# Design review: a minibinder against a DUF4440 domain-containing protein

The binder covered a surface of the target, a DUF4440 domain-containing protein, made up of one exposed helix, the proline-bearing loops on either side of it and a few neighbouring strand residues. The binder was a 70-residue miniprotein of three helices. All structures and binding outcomes described here were computed, not measured.

Target sequence: MVTDEVRKAIDANNRRFSEGFLKGDASITASVFAGDAVVFPPDAPMIQGRESIEEFWRTVMASGVKEIELTTIELSGSGDYLHERGTGILRVRPPGGTPAEQKIKFVVVWKHTADGWKNIWDIWNSSP

Starting binder: SDEEKANKKLKKAAEKLLKALKKALKTGESHMSFKELLKLMFKIADSKHPEIKALHKQMAAVLEKINAQQ

The predicted pose of the binder on its target:
């Protein structure tokens, strides 16, 4: 159902998301989101719009998240919409602290737009 | 009002966090919970209250310096 070409595009988006963290550049991470995207952080209000989402990720980077490694478990859907579930490892160095890892699980809805596949809804929380 | 109480509580939390970040910058050590740091930073960044916005700017500057050292 999902072609290899589409899988490669989603994988590239996930790598681009992670690249932003490695470089400390929130604009790179935010580029995978649609202009009207919504993210759903745990225990926090929804954040709508690419500009606000970029500021959110910048805050996450500034707070000590140095790397996010994403692993896709399932990618399904058809037409202009895909849904992805997966896991992530956040590699963090808290201010003045020691390196640590946090595990998350996530669901993303991807939409095919004129600018390619874009993240439109992104929800995650901790995975003990 | 409930809003005034919430802003006062958040302002106090922001002042305490800024002090902790400045200490971390100076000493290179901290025992901050990352989850609580992130949660509090987001509440501070979302605030429209002028004094809390000013504290947020100071925190961002301190964090930038810490990140440059790490």
């Amino acid at each position: 159902m999902v072609t290899d070409e589409v899988r490669k595009a989603i994988d590239a988006n996930n790598r681009r998301f992670s690249e932003g963290f490695l470089k400390g550049d929130a604009s790179i991470t935010a580029s995978v989101f649609a202009g009207d995207a919504v993210v759903f952080p745990p225990d926090a209000p929804m954040i709508q719009g690419r500009e606000s989402i970029e500021e959110f990720w910048r805050t996450v980077m500034a707070s000590g998240v140095k790397e996010i490694e994403l692993t896709t478990i399932e990618l399904s859907g058809s037409g202009d919409y895909l849904h992805e579930r997966g896991t992530g490892i956040l590699r963090v160095r808290p201010p003045g602290g020691t390196p640590a890892e946090q595990k998350i699980k996530f669901v993303v809805v991807w939409k095919h737009t004129a600018d390619g596949w874009k993240n439109i809804w992104d929800i995650w929380n901790s995975s003990p | 009002s409930d809003e005034e109480k919430a802003n006062k509580k958040l302002k106090k939390a922001a002042e305490k966090l800024l002090k902790a970040l400045k200490k971390a910058l100076k000493t290179g050590e901290s025992h901050m919970s990352f989850k609580e740091l992130l949660k509090l930073m987001f509440k501070i960044a979302d605030s429209k209250h002028p004094e809390i916005k000013a504290l947020h700017k100071q925190m961002a500057a301190v964090l930038e310096k810490i990140n440059a050292q790490q």

At the start, the binder's second helix lay across target residues I47, F56, V60, S63 and V92, while its third helix reached the target's A62, K66 and the loop from R93 to G96. Each step was made on, and compared with, the best design up to that point, called the reference. Residues belong to the binder unless identified as the target's.

## 1. F42->I

F42, on the second helix, rested against target I47 and F56. With F42->I, the binder was predicted to bind the target more tightly, and this variant became the reference. Isoleucine kept the contact with target F56 and gave up target I47, while the adjacent M41 gained a contact with target T59. Replacing the ring with a compact hydrophobic group may have let the helix settle more comfortably.

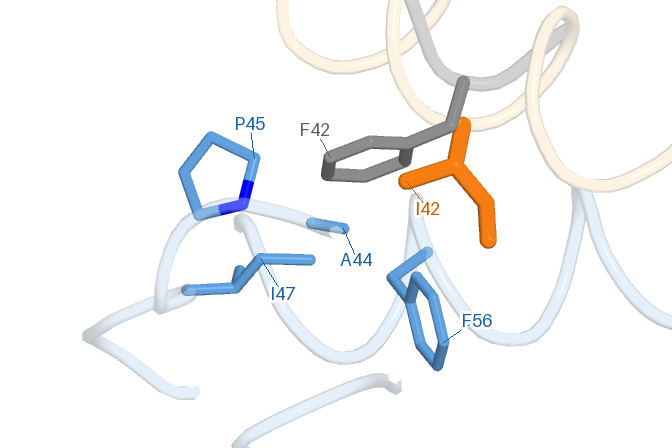
F42->I beside target A44, P45, I47 and F56, with the old side chain in gray, the new one in orange and target residues in blue. Here and below, any dashes link polar atoms that lie close in one sampled model; the text follows the consensus of the predictions, so the two can differ.

## 2. M41->F

M41 lay against target T59. The predicted affinity of the M41->F variant was far lower than that of the reference, so methionine stayed. The variant could not be placed reliably on the target, leaving no new contacts to inspect. Methionine is slender and flexible, and a rigid ring probably could not fit the same space against the target helix.

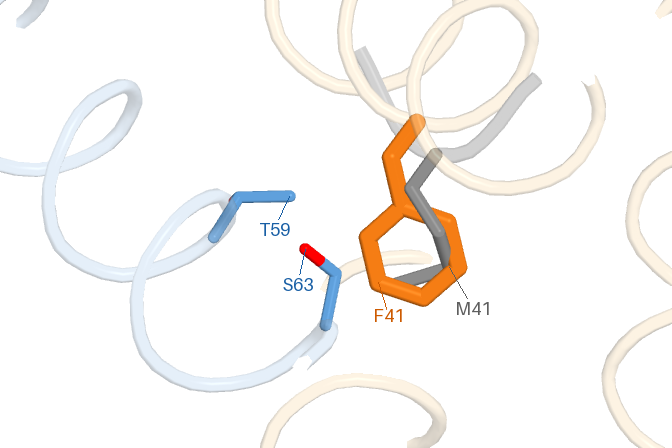
M41->F with target T59 and S63.

## 3. L63->F

L63, on the third helix, touched both A62 in the target helix and P95 in the target loop. The L63->F variant was dropped, as it was predicted to bind far worse. No dependable bound arrangement emerged. Since both side chains are hydrophobic, the likely problem was shape, with phenylalanine too broad for the space between helix and loop.

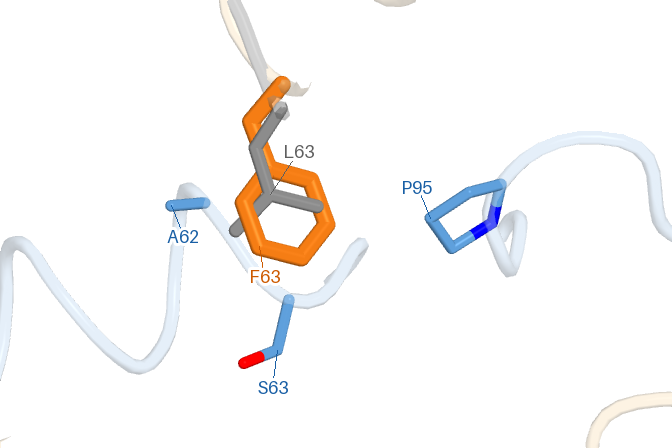
L63->F near target A62, S63 and P95.

## 4. Q70->Y

The terminal Q70 leaned on target R93, made a backbone hydrogen bond with it, and also hydrogen-bonded to the backbone of target G96. With Q70->Y, the binder was expected to bind less tightly, and the reference stood. The variant's position on the target was uncertain. Glutamine's amide can both donate and accept hydrogen bonds, and tyrosine may have been unable to match its geometry along the exposed loop.

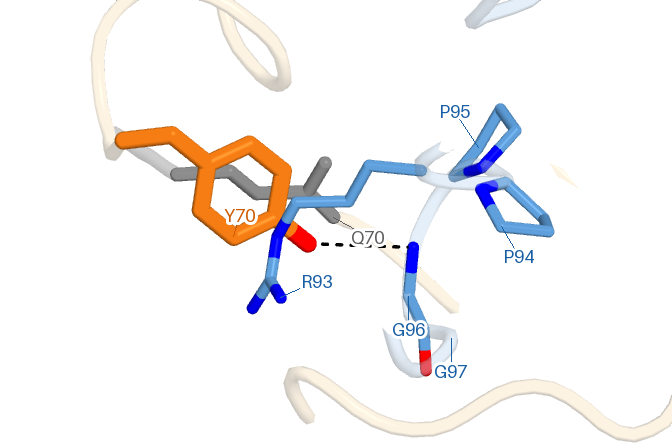
Q70->Y alongside the target loop from R93 to G97.

## 5. L38->I

L38, on the second helix, sat on target V60. Modelled affinity was lower for the L38->I variant than for the reference, and leucine was retained. There was no trustworthy model of the complex to explain the loss. The two residues are the same size, so moving the branch closer to the backbone may have spoiled a close fit.

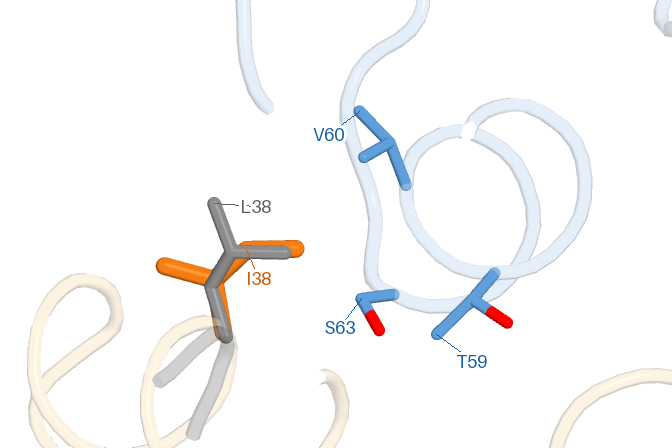
L38->I with target T59, V60 and S63.

## 6. L37->W

In the reference, L37 on the second helix contacted target P95. The L37->W variant was set aside, with weaker predicted binding. Its binding mode remained unresolved. Aromatic rings often stack well on proline, but tryptophan may have needed more room than this position offered.

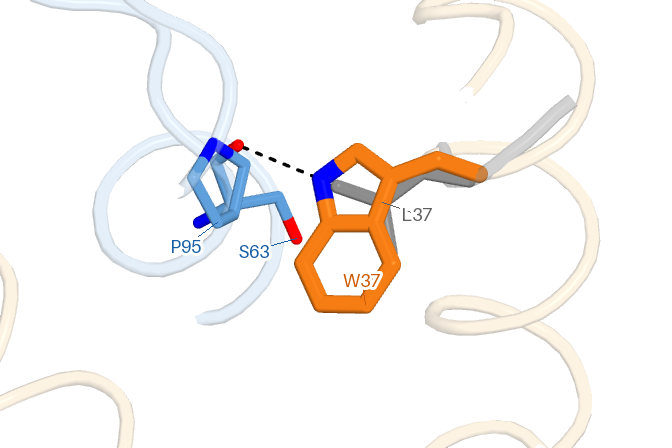
L37->W next to target S63 and P95.

## 7. D46->Q

D46, near the end of the second helix, only grazed target P45. With D46->Q, the binder was computed to bind more tightly, and the change was carried forward. Glutamine rested against target I47. This part of the target loop presents nonpolar side chains, and a neutral residue probably cost less to draw out of water and place against them than a charged carboxylate did.

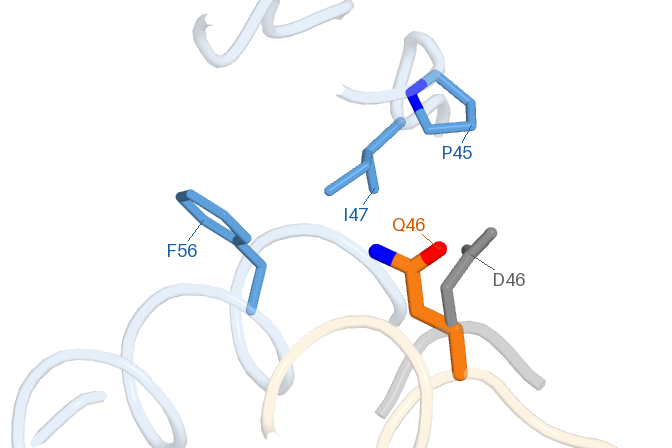
D46->Q near target P45, I47 and F56.

## 8. Q46->A

Q46, now lying on target I47, was shortened to alanine. The predicted affinity of the Q46->A variant was about the same as that of the reference, which kept glutamine.

Alanine still touched target I47, but contacts shifted elsewhere. L38 moved from target V60 to target V65, M41 met target S63, K43 met target D43, and both L21 and L37 left target P95. The tie suggested that the previous gain owed more to removing aspartate than to glutamine itself, although the rearrangement complicated that reading.

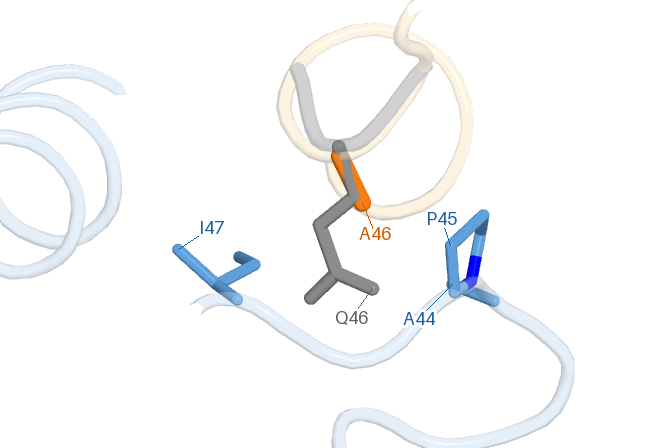
Q46->A with target A44, P45 and I47, the old binder superimposed on the new pose.

## 9. A60->V

A60, on the third helix, had no consistent contact with the target. The A60->V variant was a keeper: it was predicted to bind better and became the reference.

Valine only brushed target A62. Elsewhere, H56 gained a hydrogen bond to target T59, while L21 lost its contact with target P95 and S30 its backbone hydrogen bond to target G96. Valine's own contact seemed too light to explain the gain, which may have come from a small shift of the third helix against the target helix.

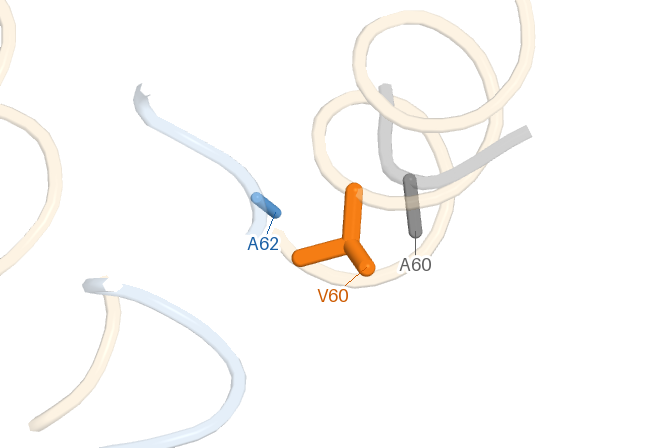
A60->V beside target A62.

## 10. F34->L and V60->F

F34, on the second helix, nestled among target G64, V65, V92, P94 and Q102, whereas the binder's V60 just reached target A62. With F34->L and V60->F together, the binder was predicted to bind less tightly, and neither change was kept.

Leucine retained only target V92 and P94, while F60 lay against target R58 and A62. L21 and S30 recovered the loop contacts lost in step 9, and A45 lost target T59. A less completely filled site around position 34 was a plausible cause, but the ring at position 60 could also have been responsible, as neither change was tried alone.

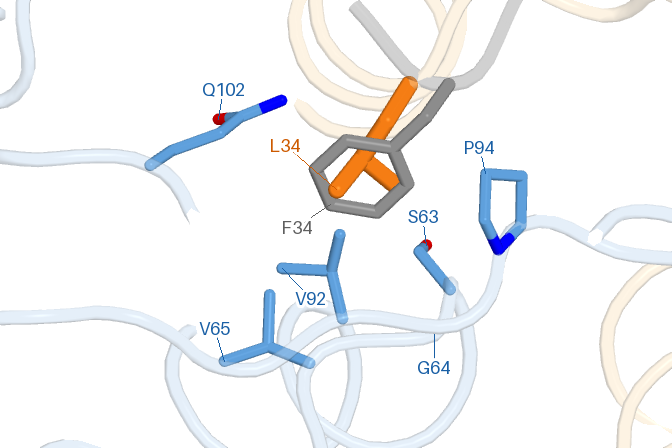
F34->L among target S63, G64, V65, V92, P94 and Q102.

## 11. E29->Y and L63->R

E29, in the loop after the first helix, skimmed target G96, and L63 rested on target A62. Computed affinity for the variant carrying E29->Y and L63->R was far below that of the reference, and both changes were discarded.

No reliable docked structure resulted. Placing a long, charged arginine at a nonpolar contact was the likelier cause, given this position's sensitivity in step 3, but a contribution from the tyrosine could not be excluded.

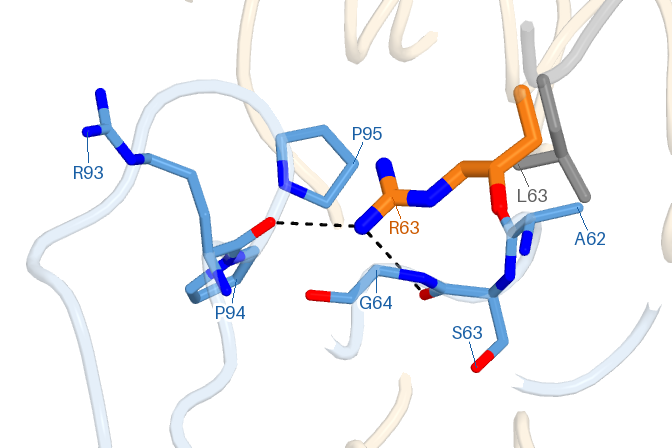
L63->R with target A62 to G64 and R93 to P95.

## 12. I42->Y

I42 lay against target F56. The I42->Y variant was rejected, its predicted binding being far worse. Tyrosine reached target P41, P42, F56 and V60. F34 and L63 both gained target S63, but F34 lost target Q102 and L38 lost target V60.

Touching more of the target did not help. The ring may have displaced neighbouring side chains or buried its hydroxyl without a partner. Together with step 1, this suggested that position 42 was poorly suited to aromatics.

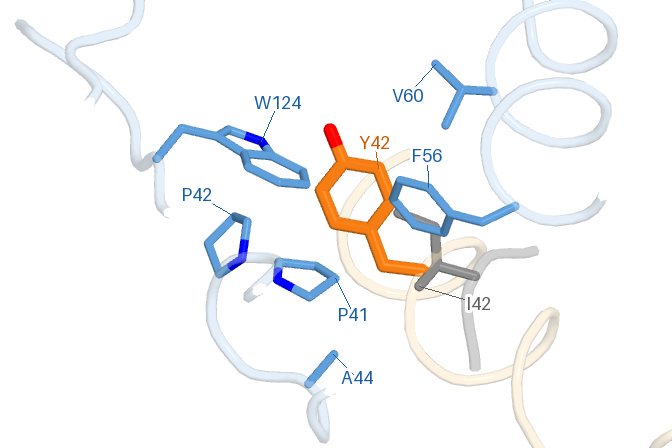
I42->Y among target P41, P42, A44, F56, V60 and W124.

## 13. A45->M

A45, on the second helix, touched target T59. With A45->M, the binder was predicted to bind far more tightly, making this the new reference. Methionine extended to target E55 and F56, while F34 lost its contact with target G64 and Q46 its contact with target I47.

The long, flexible side chain probably filled space that alanine had left open, covering the target's phenylalanine ring and the nonpolar stem of its glutamate. That packing apparently outweighed the contacts given up.

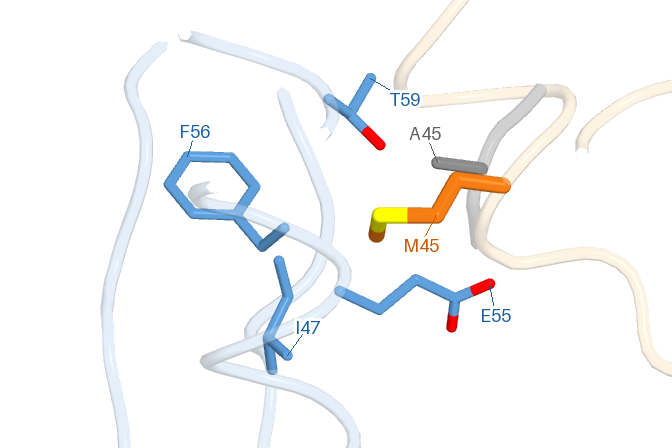
A45->M with target I47, E55, F56 and T59.

## 14. S30->F and Q46->I

S30, in the loop before the second helix, contacted target P95, and Q46 now rested on target P45. The variant with S30->F and Q46->I had higher predicted affinity than the reference, and both changes were adopted.

Each new side chain kept its predecessor's partner. At both ends of the interface, a polar residue facing a target proline had become hydrophobic, which plausibly suited the nonpolar rings better. The gain could not be assigned to either change individually.

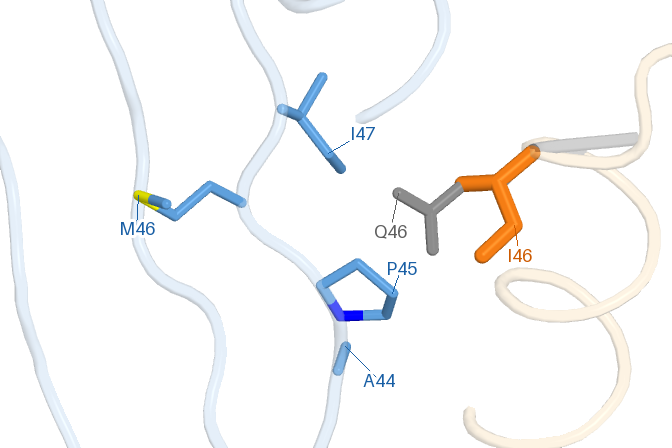
Q46->I beside target A44, P45, M46 and I47.

## 15. I42->L

I42 still sat against target F56. The I42->L variant brought no clear gain or loss in predicted binding, so isoleucine stayed. Leucine touched target F56 and T59, and E64 formed a salt bridge with target R58. Either aliphatic shape seemed adequate here, and the salt bridge may have added little because surface charges are already well solvated.

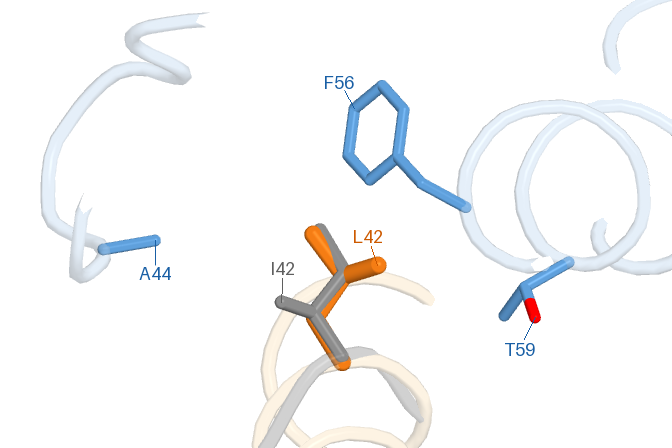
I42->L with target A44, F56 and T59.

## 16. I42->T

I42, with its contact to target F56, was next replaced by a smaller, partly polar residue. With I42->T, the binder was expected to bind about as tightly, and the reference was unchanged.

Threonine maintained the contact, I46 gained target I47, and N67 lost its hydrogen bond to target K66. Threonine branches as isoleucine does and retains a methyl group, which may have sufficed now that M45 also covered target F56.

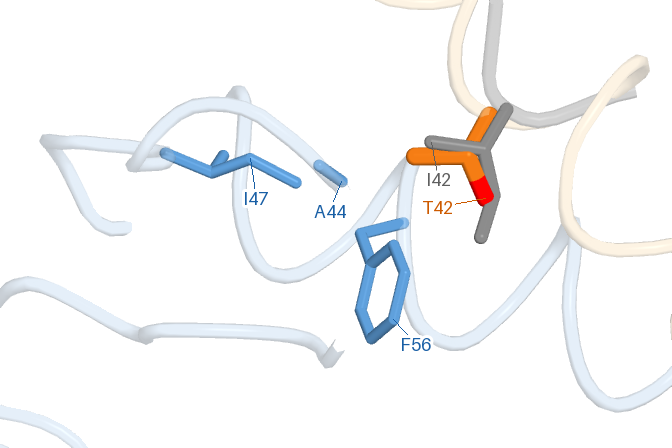
I42->T near target A44, I47 and F56.

## 17. E15->K

E15, on the first helix, made no lasting contact with the target. The modelled affinity of the E15->K variant roughly matched that of the reference, and the change was not adopted. Lysine found no steady partner on the target either, so the charge reversal was probably too remote from the interface to matter.

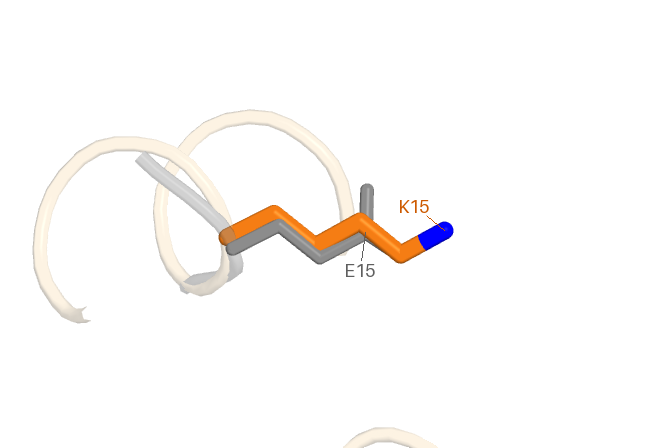
E15->K, with no target residue near enough to be drawn.

## 18. L38->W

L38 remained seated on target V60. The L38->W variant was dropped because it was predicted to bind worse. Tryptophan spread over target P41, P42, F56 and V60, while I42 gained target T59 and E64 formed a salt bridge with target R58.

The ring reached the same target residues as the tyrosine in step 12, again without benefit. This recess may not have been able to take a large aromatic group without strain.

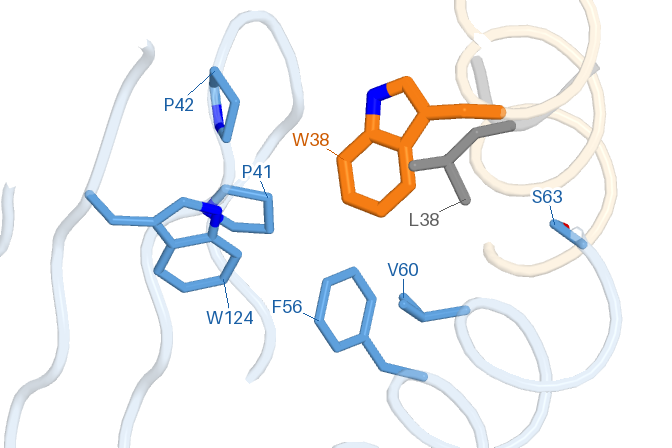
L38->W among target P41, P42, F56, V60, S63 and W124.

## The best design

The best design was the reference established in step 14. It differed from the start by S30->F, F42->I, A45->M, D46->I (by way of glutamine) and A60->V, and it was predicted to bind far better, through a confidently modelled interface.

Final binder: SDEEKANKKLKKAAEKLLKALKKALKTGEFHMSFKELLKLMIKIMISKHPEIKALHKQMVAVLEKINAQQ

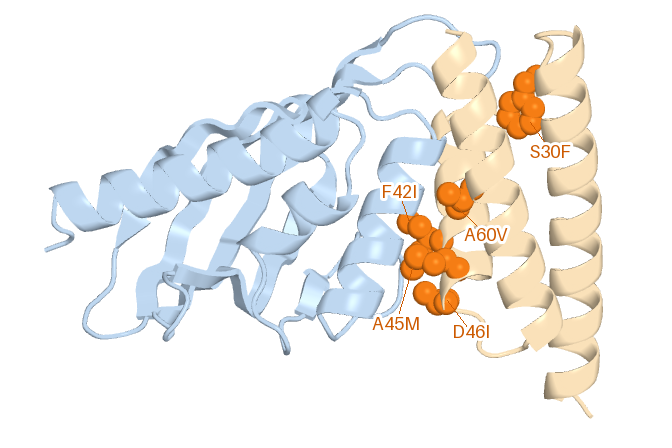
The whole final complex, with the target in pale blue, the binder in pale orange and the side chains that differ from the start as orange spheres.

## What this target wants from a binder

The predictions favored a continuous hydrophobic face on the second helix. In the best design, F34 sat among target S63, V65, V92, P94 and Q102, L37 spanned target S63 and P95, L38 met target V60, and M41 met target T59. The largest predicted gain came from a long, flexible methionine at position 45, against target E55 and F56. Position 42 favored a modest, nonaromatic side chain on target F56, with isoleucine, leucine and threonine about equal once M45 was present.

On the third helix, the predictions favored valine over alanine at position 60, and leucine at position 63 between target A62 and P95. Polar residues bordered this packing: H56 hydrogen-bonded to target E55 and T59, and N67 to target K66 and the backbone of target A62, though neither was varied. Glutamine was preferred to tyrosine at position 70, beside target R93. At the edges, position 46 favored a neutral residue over aspartate, and F30 and I46 were favored as a pair against target P95 and P45.

The predictions argued chiefly against added bulk in the middle of the interface, where every aromatic replacement at positions 37, 38, 41, 42 and 63 fared worse. Even isoleucine was disfavored at position 38. Leucine at 34, phenylalanine at 60, tyrosine at 29 and arginine at 63 were suspect, though each was seen only in a paired change. Overall, the predictions favored aliphatic side chains and methionines fitted closely to the target helix, with phenylalanines placed toward the target's V92 and its adjoining proline loop.